User: A tyrosine on one of the target's strands meets several antibody side chains. What shapes binding around it? The target is a cyanobacterial DUF4160 domain-containing protein: MPTILYIRGWRLFFYSNEGTEPIHIHAQKAEKDCKYWLNVASYEIQEAYSYNMSGKDTREVRKIILQNFDDIVEEWERVFGGQ

The starting antibody Fv is: VH: QVQLVQSGAEVKKPGSSVKVSCKASGGTFDGYIVGWVRQAPGQGLEWVGSVLPDLDMTNYARKFQGRVTITADKSSNIAYMELTSLRFEDTAVYYCARSAARIFSPPPPPSLSEMDVWGQGTTVTVSS VL: QSALTQPPSASGSPGQSVTISCTGTYNKFGFYRYVSWYQQHAGKVPKLMIFENSKRPSGVPDRFSGSKSGNTASLTVSGLQAEDEADYYCSSLDGSPLNKVFGGGTKLTVL

Computed backbone of the complex, before any changes:
């Protein structure tokens, strides 16, 4: 599981066995866990699921993902894009 | 339907600053992107910057970086654009616009790039 | 920021079709970006005509259509009417949902 980013206690990462899924990112902090789909054509994100996330947690994670959108896409392509 | 109402025209001297307001009426900025676009006389549309108030995120076009500040107050539904160190070439109509959809609406909304609600524009004239 | 390039002008007679191009639609990863199109009559505020390359907001007539091919998006105006005389801008995002770019605009003249 390569860690992409570690920001404000959030670990952003991919599972190595999910490279056939649409581009996404997992984020974890302690018992908090979520997954977001990235739409590269629109630069939008969509929650796939969340667990044990407050409204504040959700806003923080969404901000981190959007601020690092291109880095996440670049790393996805490096890991799963057959580079 | 939501309407965006901007503050009135301004005449400013070079080196001064201007702060333009944009109020949402019959709607909200909550969950939306608010953008600012300018148009100098006889010229095309030019992106100045935007804010996503829910996440306290801003982005400014490179040519305005360091001279522009864009803010929004969700509770009052007013967005602001402040441009400092004004120059003659900053003479333009400044529009605010709101994204067509909320950023996290289920099911996924249309692209956040489309601005379907526009303010009436605020003419800023920079002259000596 | 990634540039979007439009021809400065286009023209057609009433009833004809005109296509306006917008080049530079790939992002740095080679993915297509969604393109919007805006219509602006002289002295008026811009109006969204096309979003997500080809979709029309409610109230936009179906004679306005959008498409993409390669690095180019296109707006086609069919059945030209005098009221279609306006400036047309393509737009897309660059690296962030908060970072919008516009093409230089195309002045459409109806002869």
């Amino acid at each position: 599981m390569p860690t992409i980013l570690y920001i404000r206690g959030w670990r952003l990462f991919f599972y190595s066995n999910e490279g056939t899924e649409p581009i996404h990112i997992h984020a974890q902090k302690a018992e908090k866990d979520c997954k977001y789909w990235l739409n590269v054509a629109s630069y939008e994100i969509q929650e796939a699921y969340s667990y044990n996330m407050s409204g504040k947690d959700t806003r923080e994670v969404r901000k981190i993902i959007l601020q690092n959108f291109d880095d996440i896409v670049e790393e996805w392509e490096r890991v799963f894009g057959g580079q | 339907q939501v309407q965006l109402v901007q503050s009135g025209a301004e005449v400013k001297k070079p080196g001064s600053s201007v702060k333009v307001s944009c109020k949402a009426s019959g709607g909200t900025f909550d969950g939306y992107i608010v953008g600012w676009v300018r148009q100098a006389p006889g010229q095309g549309l030019e992106w100045v910057g935007s804010v996503l108030p829910d996440l306290d995120m801003t982005n400014y076009a490179r040519k305005f970086q360091g001279r522009v500040t864009i803010t929004a107050d969700k509770s009052s539904n007013i967005a602001y654009m402040e441009l400092t160190s004004l120059r003659f070439e900053d003479t333009a109509v400044y529009y605010c616009a709101r994204s067509a959809a909320r950023i996290f609406s289920p099911p996924p909304p249309p692209s956040l790039s489309e601005m379907d609600v526009w303010g009436q524009g605020t003419t800023v004239t920079v002259s000596s | 920021q990634s540039a979007l390039t439009q021809p400065p002008s286009a023209s057609g007679s009433p009833g004809q079709s005109v296509t306006i191009s917008c080049t530079g639609t790939y992002n740095k990863f080679g993915f297509y970006r969604y393109v919007s199109w805006y219509q602006q009559h002289a002295g008026k505020v811009p109006k969204l005509m096309i979003f997500e390359n080809s979709k029309r907001p409610s109230g936009v007539p179906d004679r306005f259509s959008g498409s993409k091919s390669g690095n180019t998006a296109s707006l086609t105006v069919s059945g030209l009417q005098a009221e279609d005389e306006a400036d047309y801008y393509c737009s897309s995002l660059d690296g962030s949902p908060l970072n919008k770019v516009f093409g230089g605009g195309t002045k459409l003249t109806v002869l």

Advisor: That tyrosine is Y43, flanked by a loop (V40 to S42) and a helical face (R59 to E74). Nothing here is measured: structures and binding effects alike are model predictions. Numbering is sequential along each chain. HC and LC mark the antibody's heavy and light chains; unmarked residues are the target's.

User: What does LC P97I do? This CDR-L3 proline rests against Y43 and L66.

Advisor: Predicted binding is improved, making this the current lead. Isoleucine keeps Y43 and trades L66 for E44, so its branched shape may suit the strand better.

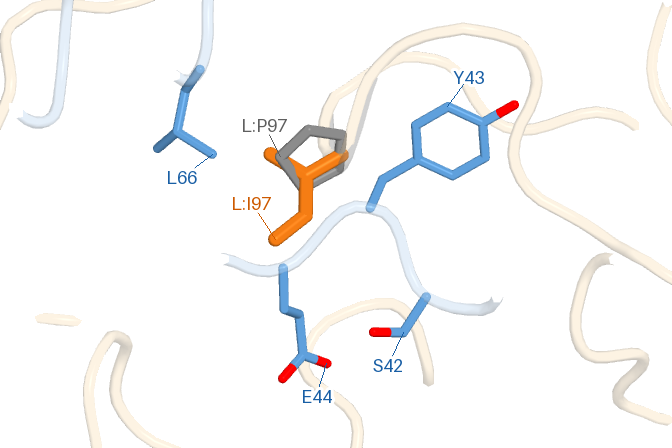
LC P97I near target Y43, E44 and L66, with the old side chain gray, the new one orange and the target blue. Here and below, any dashes link polar atoms that lie close in one sampled model; some don't hold up in repeat predictions, and the text doesn't count them.

User: And HC F104Q + HC P107N + LC Y34I? In order, these positions pack against I45 and R62, graze Q46, and contact A41 and S42.

Advisor: The design is predicted to bind worse than the current lead. LC I34 keeps its packing and backbone hydrogen bond to A41, but HC Q104 only brushes R62 and HC N107 lacks stable contact. Lost CDR-H3 packing is a plausible cause, though no swap is isolated.

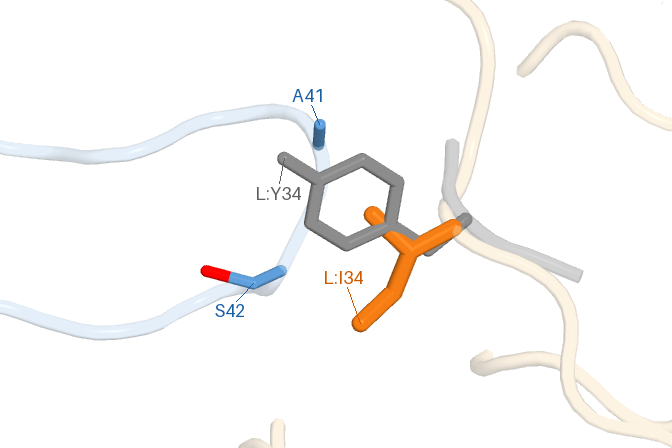
LC Y34I beside target A41 and S42.

User: What about LC L93Y + LC G95Y? The leucine packs against Y43, and the glycine's backbone hydrogen-bonds to it.

Advisor: A large predicted loss follows, with no reliable binding arrangement. Two added rings may crowd Y43, or the loop may need glycine's flexibility.

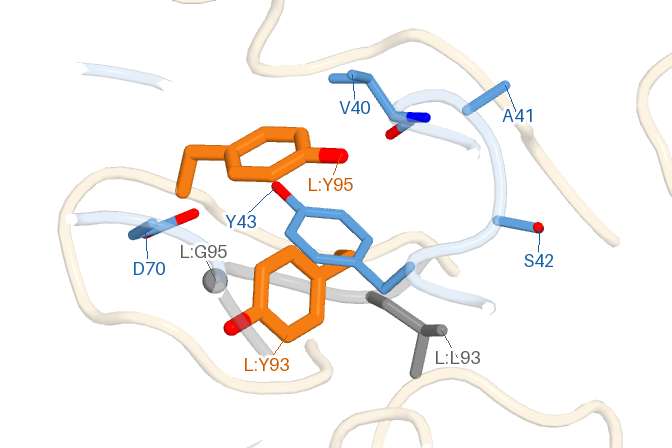
LC L93Y + LC G95Y overlaid on the earlier pose, near target Y43.

User: LC Y32 leans on A41 from CDR-L1. How does LC Y32F fare?

Advisor: Predicted binding is essentially unchanged, so the current lead stays. Phenylalanine only grazes A41, and LC I97 loses its packing, yet the hydroxyl seems dispensable overall.

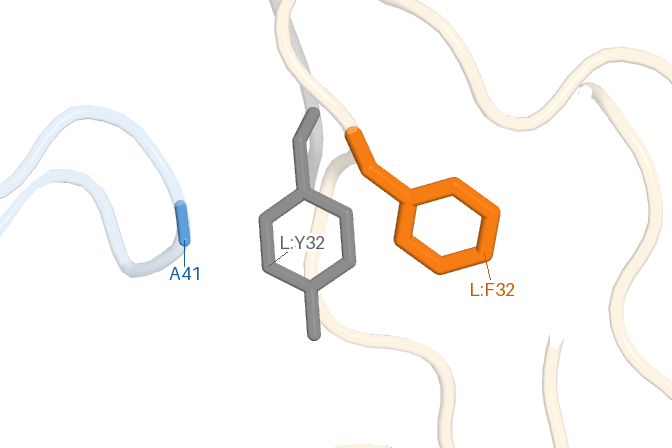
LC Y32F beside target A41.

User: Take LC F29S + LC Y34F + LC S96L. The phenylalanine covers D70 and E74, the tyrosine meets A41 and S42, and the serine brushes Y43.

Advisor: Predicted binding is sharply reduced, and the model cannot place the antibody confidently. Removing a ring from the helix could matter, but the three swaps cannot be separated here.

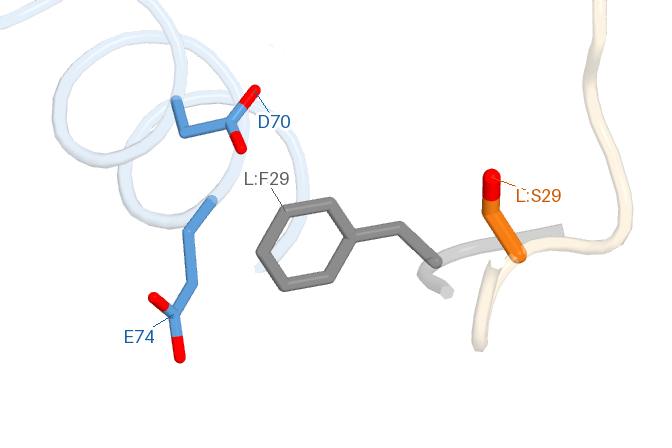
LC F29S overlaid on the earlier pose, near target D70 and E74.

User: And LC S96L alone, at that light contact with Y43?

Advisor: This too is predicted to bind far worse, without a trustworthy pose, so it could account for the previous loss. Leucine may be too bulky for this part of CDR-L3.

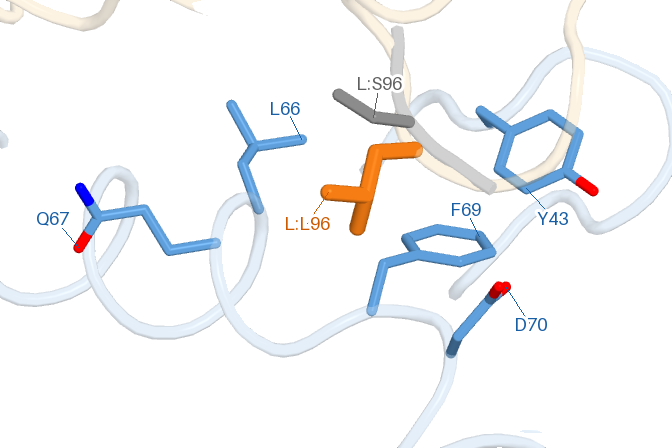
LC S96L overlaid on the earlier pose, near target Y43, L66 and Q67.

User: What of HC S111W + HC L112I + LC F31V? The serine grazes E44, the leucine packs and backbone-bonds there, and the phenylalanine covers V40, V73 and E77.

Advisor: Predicted binding is about level, and none is kept. Tryptophan spreads over N39 and E44 to Q46, isoleucine retains only the hydrogen bond, and valine loses contact. LC K28 and LC Y32 pick up E77, while LC F29 releases E74. Gains and losses may cancel.

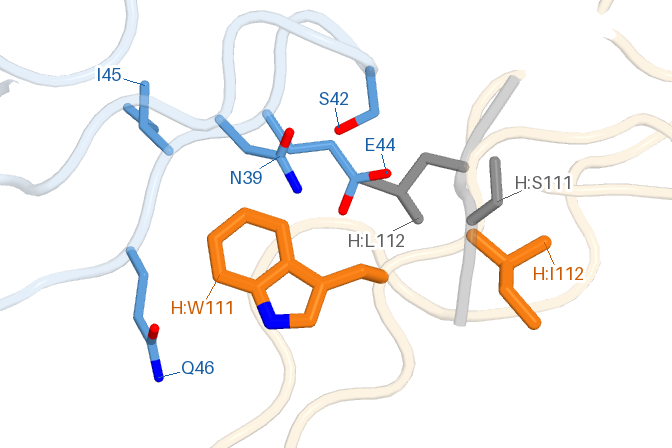
HC S111W + HC L112I near target N39, E44, I45 and Q46.

User: LC I97 lies against Y43 and E44. What happens with LC I97L?

Advisor: Predicted binding is greatly reduced, with no dependable pose. The two are isomers, so shape probably matters: isoleucine branches nearer the backbone.

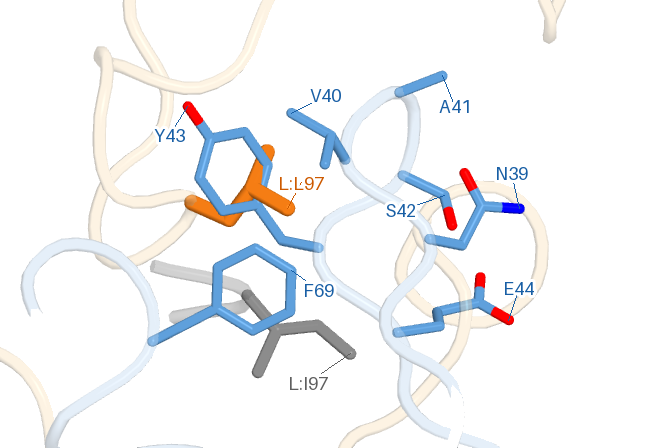
LC I97L overlaid on the earlier pose, near target Y43 and E44.

User: How about HC D54L, where a CDR-H2 aspartate just reaches R59?

Advisor: There is no clear predicted gain or loss, and the current lead stands. Leucine also just reaches R59, while LC I97 loses E44. The charge apparently contributes little.

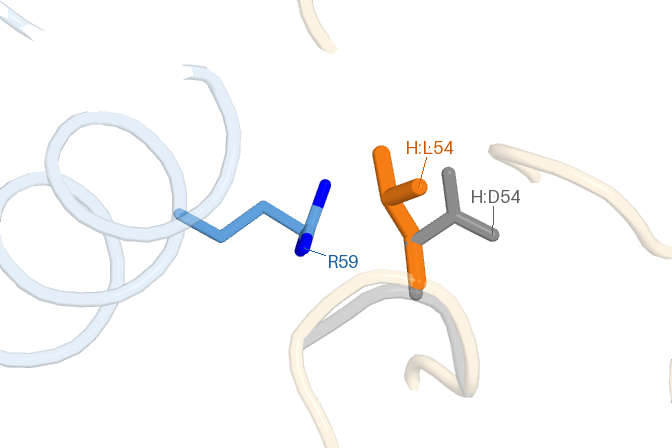
HC D54L beside target R59.

User: And HC L55E + LC I97W? The leucine packs along R59, R62 and K63, backbone-bonding to K63; the isoleucine meets Y43 and E44.

Advisor: The result is a large predicted loss and no convincing pose. Glutamate complements those positive charges but may sacrifice packing on their carbon stems, and tryptophan may not fit. Either could be responsible.

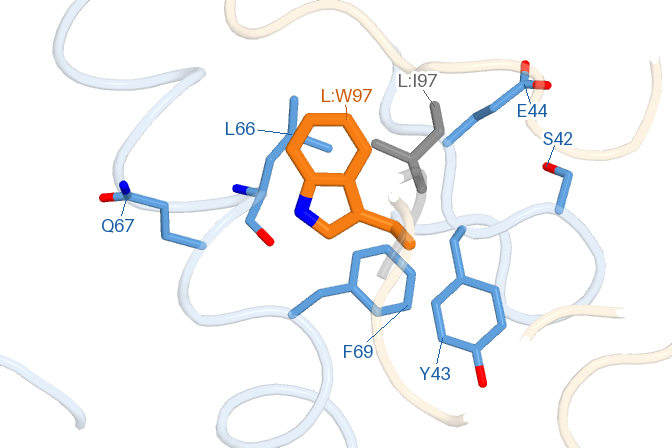
LC I97W overlaid on the earlier pose, near target Y43, E44 and L66.

User: What does LC Y32K + LC D94E do? The tyrosine rests on A41, and the aspartate skims Y43.

Advisor: The pair is predicted to bind better and becomes the current lead. Lysine packs against V40, while glutamate still skims Y43. A flexible, positive side chain may suit this acidic neighborhood, though neither swap is tested alone.

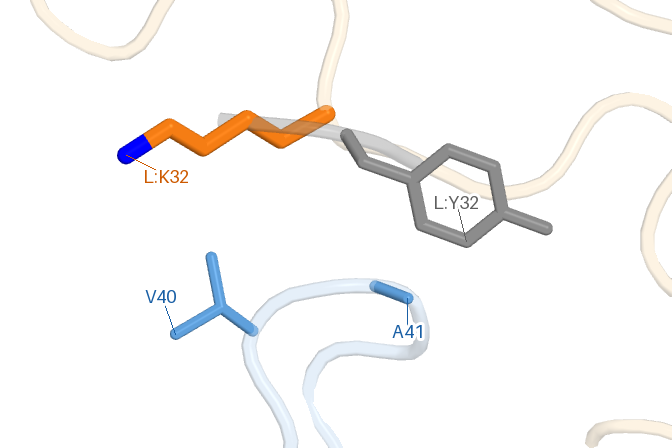
LC Y32K beside target V40 and A41.

User: Consider HC F104W + LC L93D. The phenylalanine sits against I45 and R62, the leucine against Y43.

Advisor: Predicted binding is reduced. Tryptophan makes only glancing contact with both partners, while aspartate still packs on Y43. A poorly seated ring or a charge replacing a hydrophobic contact could explain it.

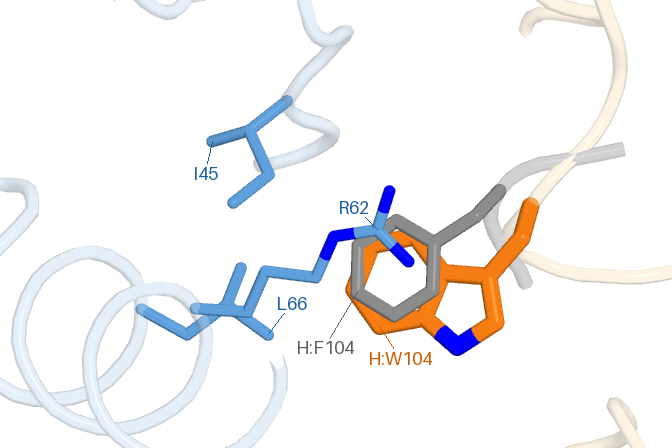
HC F104W near target I45, R62 and L66.

User: And HC L112D + LC F29L? The leucine packs and backbone-bonds at E44; the phenylalanine spans D70, V73 and E74.

Advisor: Predicted binding holds roughly steady, so neither is adopted. Aspartate only grazes E44, and leucine keeps D70 and V73. Both positions appear somewhat tolerant.

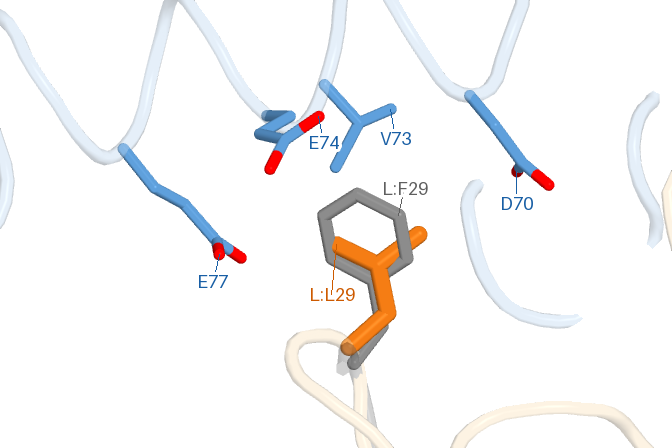
LC F29L near target D70, V73 and E74.

User: What about LC R33K + LC E94T + LC S96V? The arginine packs and hydrogen-bonds with Y43 and V40 (through the V40 backbone) and forms a salt bridge with D70. The others skim Y43.

Advisor: This design is predicted to bind much worse. Lysine keeps everything but the Y43 hydrogen bond, threonine still skims Y43, and valine meets Q67. The missing bond or the bulkier LC V96 may be responsible.

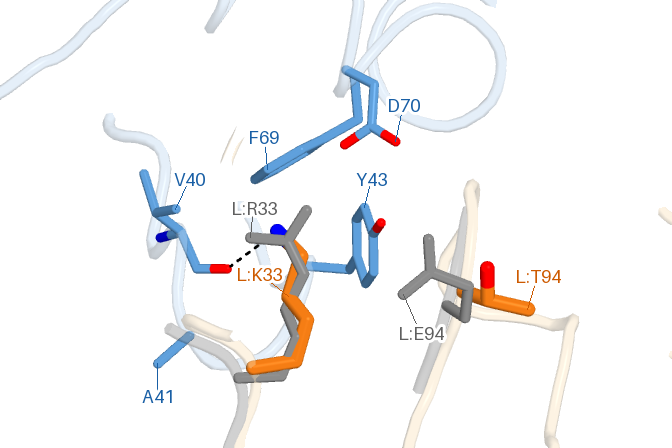
LC R33K + LC E94T near target V40, Y43 and D70.

User: How does HC L112D + LC E94P + LC S96N fare? The leucine holds E44, and the other two lightly touch Y43.

Advisor: Predicted binding is steeply reduced. Aspartate loses E44, the LC positions still brush Y43, and packing appears elsewhere on A41, S42 and L66. These contacts explain little. Since HC L112D was tolerated earlier, a distorted CDR-L3 is the likelier cause.

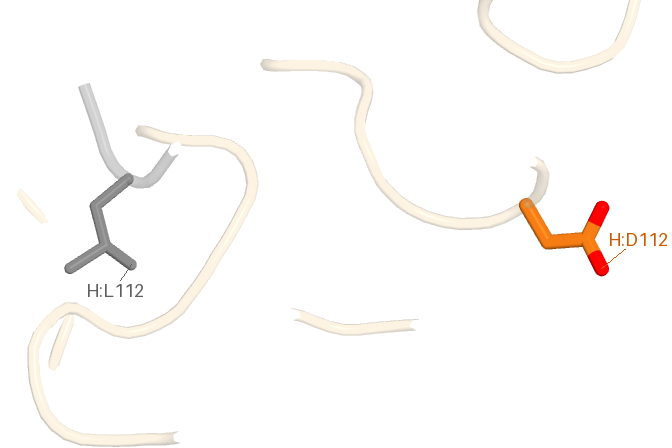
HC L112D, with the old binder overlaid on the new pose and no target residue close enough to draw.

User: And LC R33W, at the arginine linking V40, Y43 and D70?

Advisor: It brings a large predicted loss. Tryptophan merely grazes A41, and the hydrogen bonds and salt bridge vanish. The site seems to need arginine's charge and multiple hydrogen-bond donors.

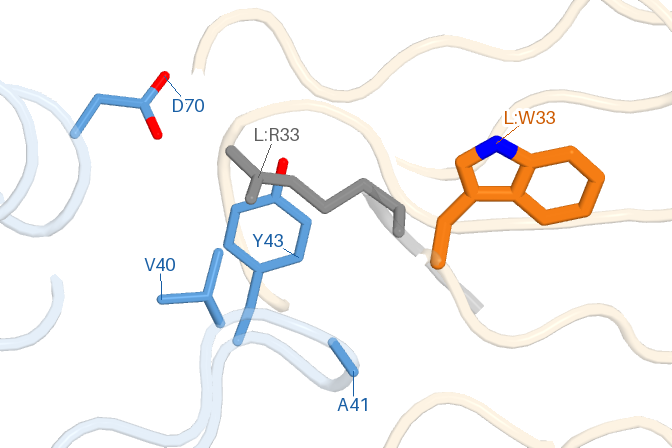
LC R33W near target V40, A41, Y43 and D70.

User: What of HC G31Y + HC S99A + HC A100K? None of these CDR-H1 and CDR-H3 positions touches the target consistently.

Advisor: There is a predicted gain, and this becomes the current lead. The new residues make no stable contact either, but HC R102 gains a salt bridge with E44 and HC P108 packs against Q46. Together the swaps may reshape CDR-H3.

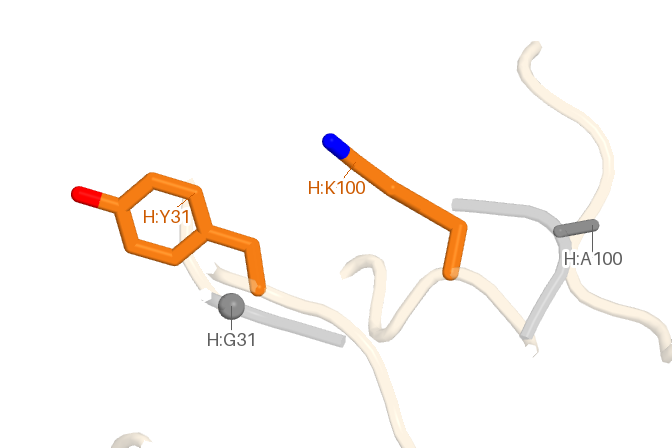
HC G31Y + HC A100K, with no target residue close enough to draw.

User: Which design is best overall?

Advisor: That one, carrying LC P97I + LC Y32K + LC D94E + HC G31Y + HC S99A + HC A100K. It is predicted to bind far better than the start, with a confidently modelled interface: VH: QVQLVQSGAEVKKPGSSVKVSCKASGGTFDYYIVGWVRQAPGQGLEWVGSVLPDLDMTNYARKFQGRVTITADKSSNIAYMELTSLRFEDTAVYYCARAKARIFSPPPPPSLSEMDVWGQGTTVTVSS VL: QSALTQPPSASGSPGQSVTISCTGTYNKFGFKRYVSWYQQHAGKVPKLMIFENSKRPSGVPDRFSGSKSGNTASLTVSGLQAEDEADYYCSSLEGSILNKVFGGGTKLTVL

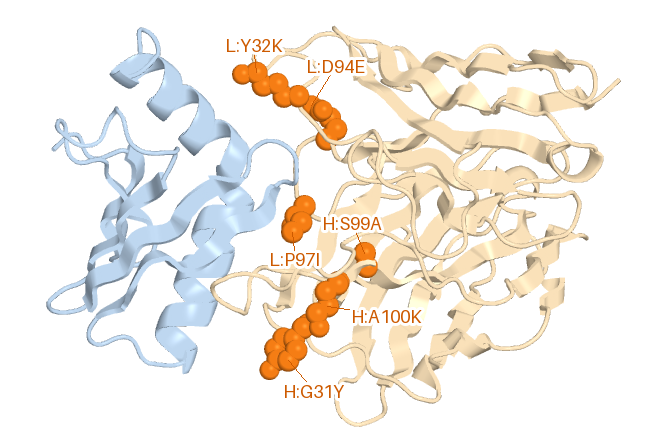
The final complex, with the target pale blue, the binder pale orange and changed side chains as orange spheres.

User: So what does this target want from a binder?

Advisor: Around Y43, the predictions favor arginine at LC 33, also reaching V40 and D70, isoleucine at LC 97 and a small serine at LC 96. LC L93 and LC G95 are best retained, though they were only changed in combinations.

The best model also pairs HC R102 with E44 and LC K28 with E74, rests LC K32 on V40, and backbone-bonds LC Y34 to A41. Hydrophobic HC L55, HC M57 and LC F29 cover the helical face.

The predictions argue against added bulk in CDR-L3, leucine at LC 97 and tryptophan at LC 33. They also suggest that residues outside the interface can help by positioning CDR-H3.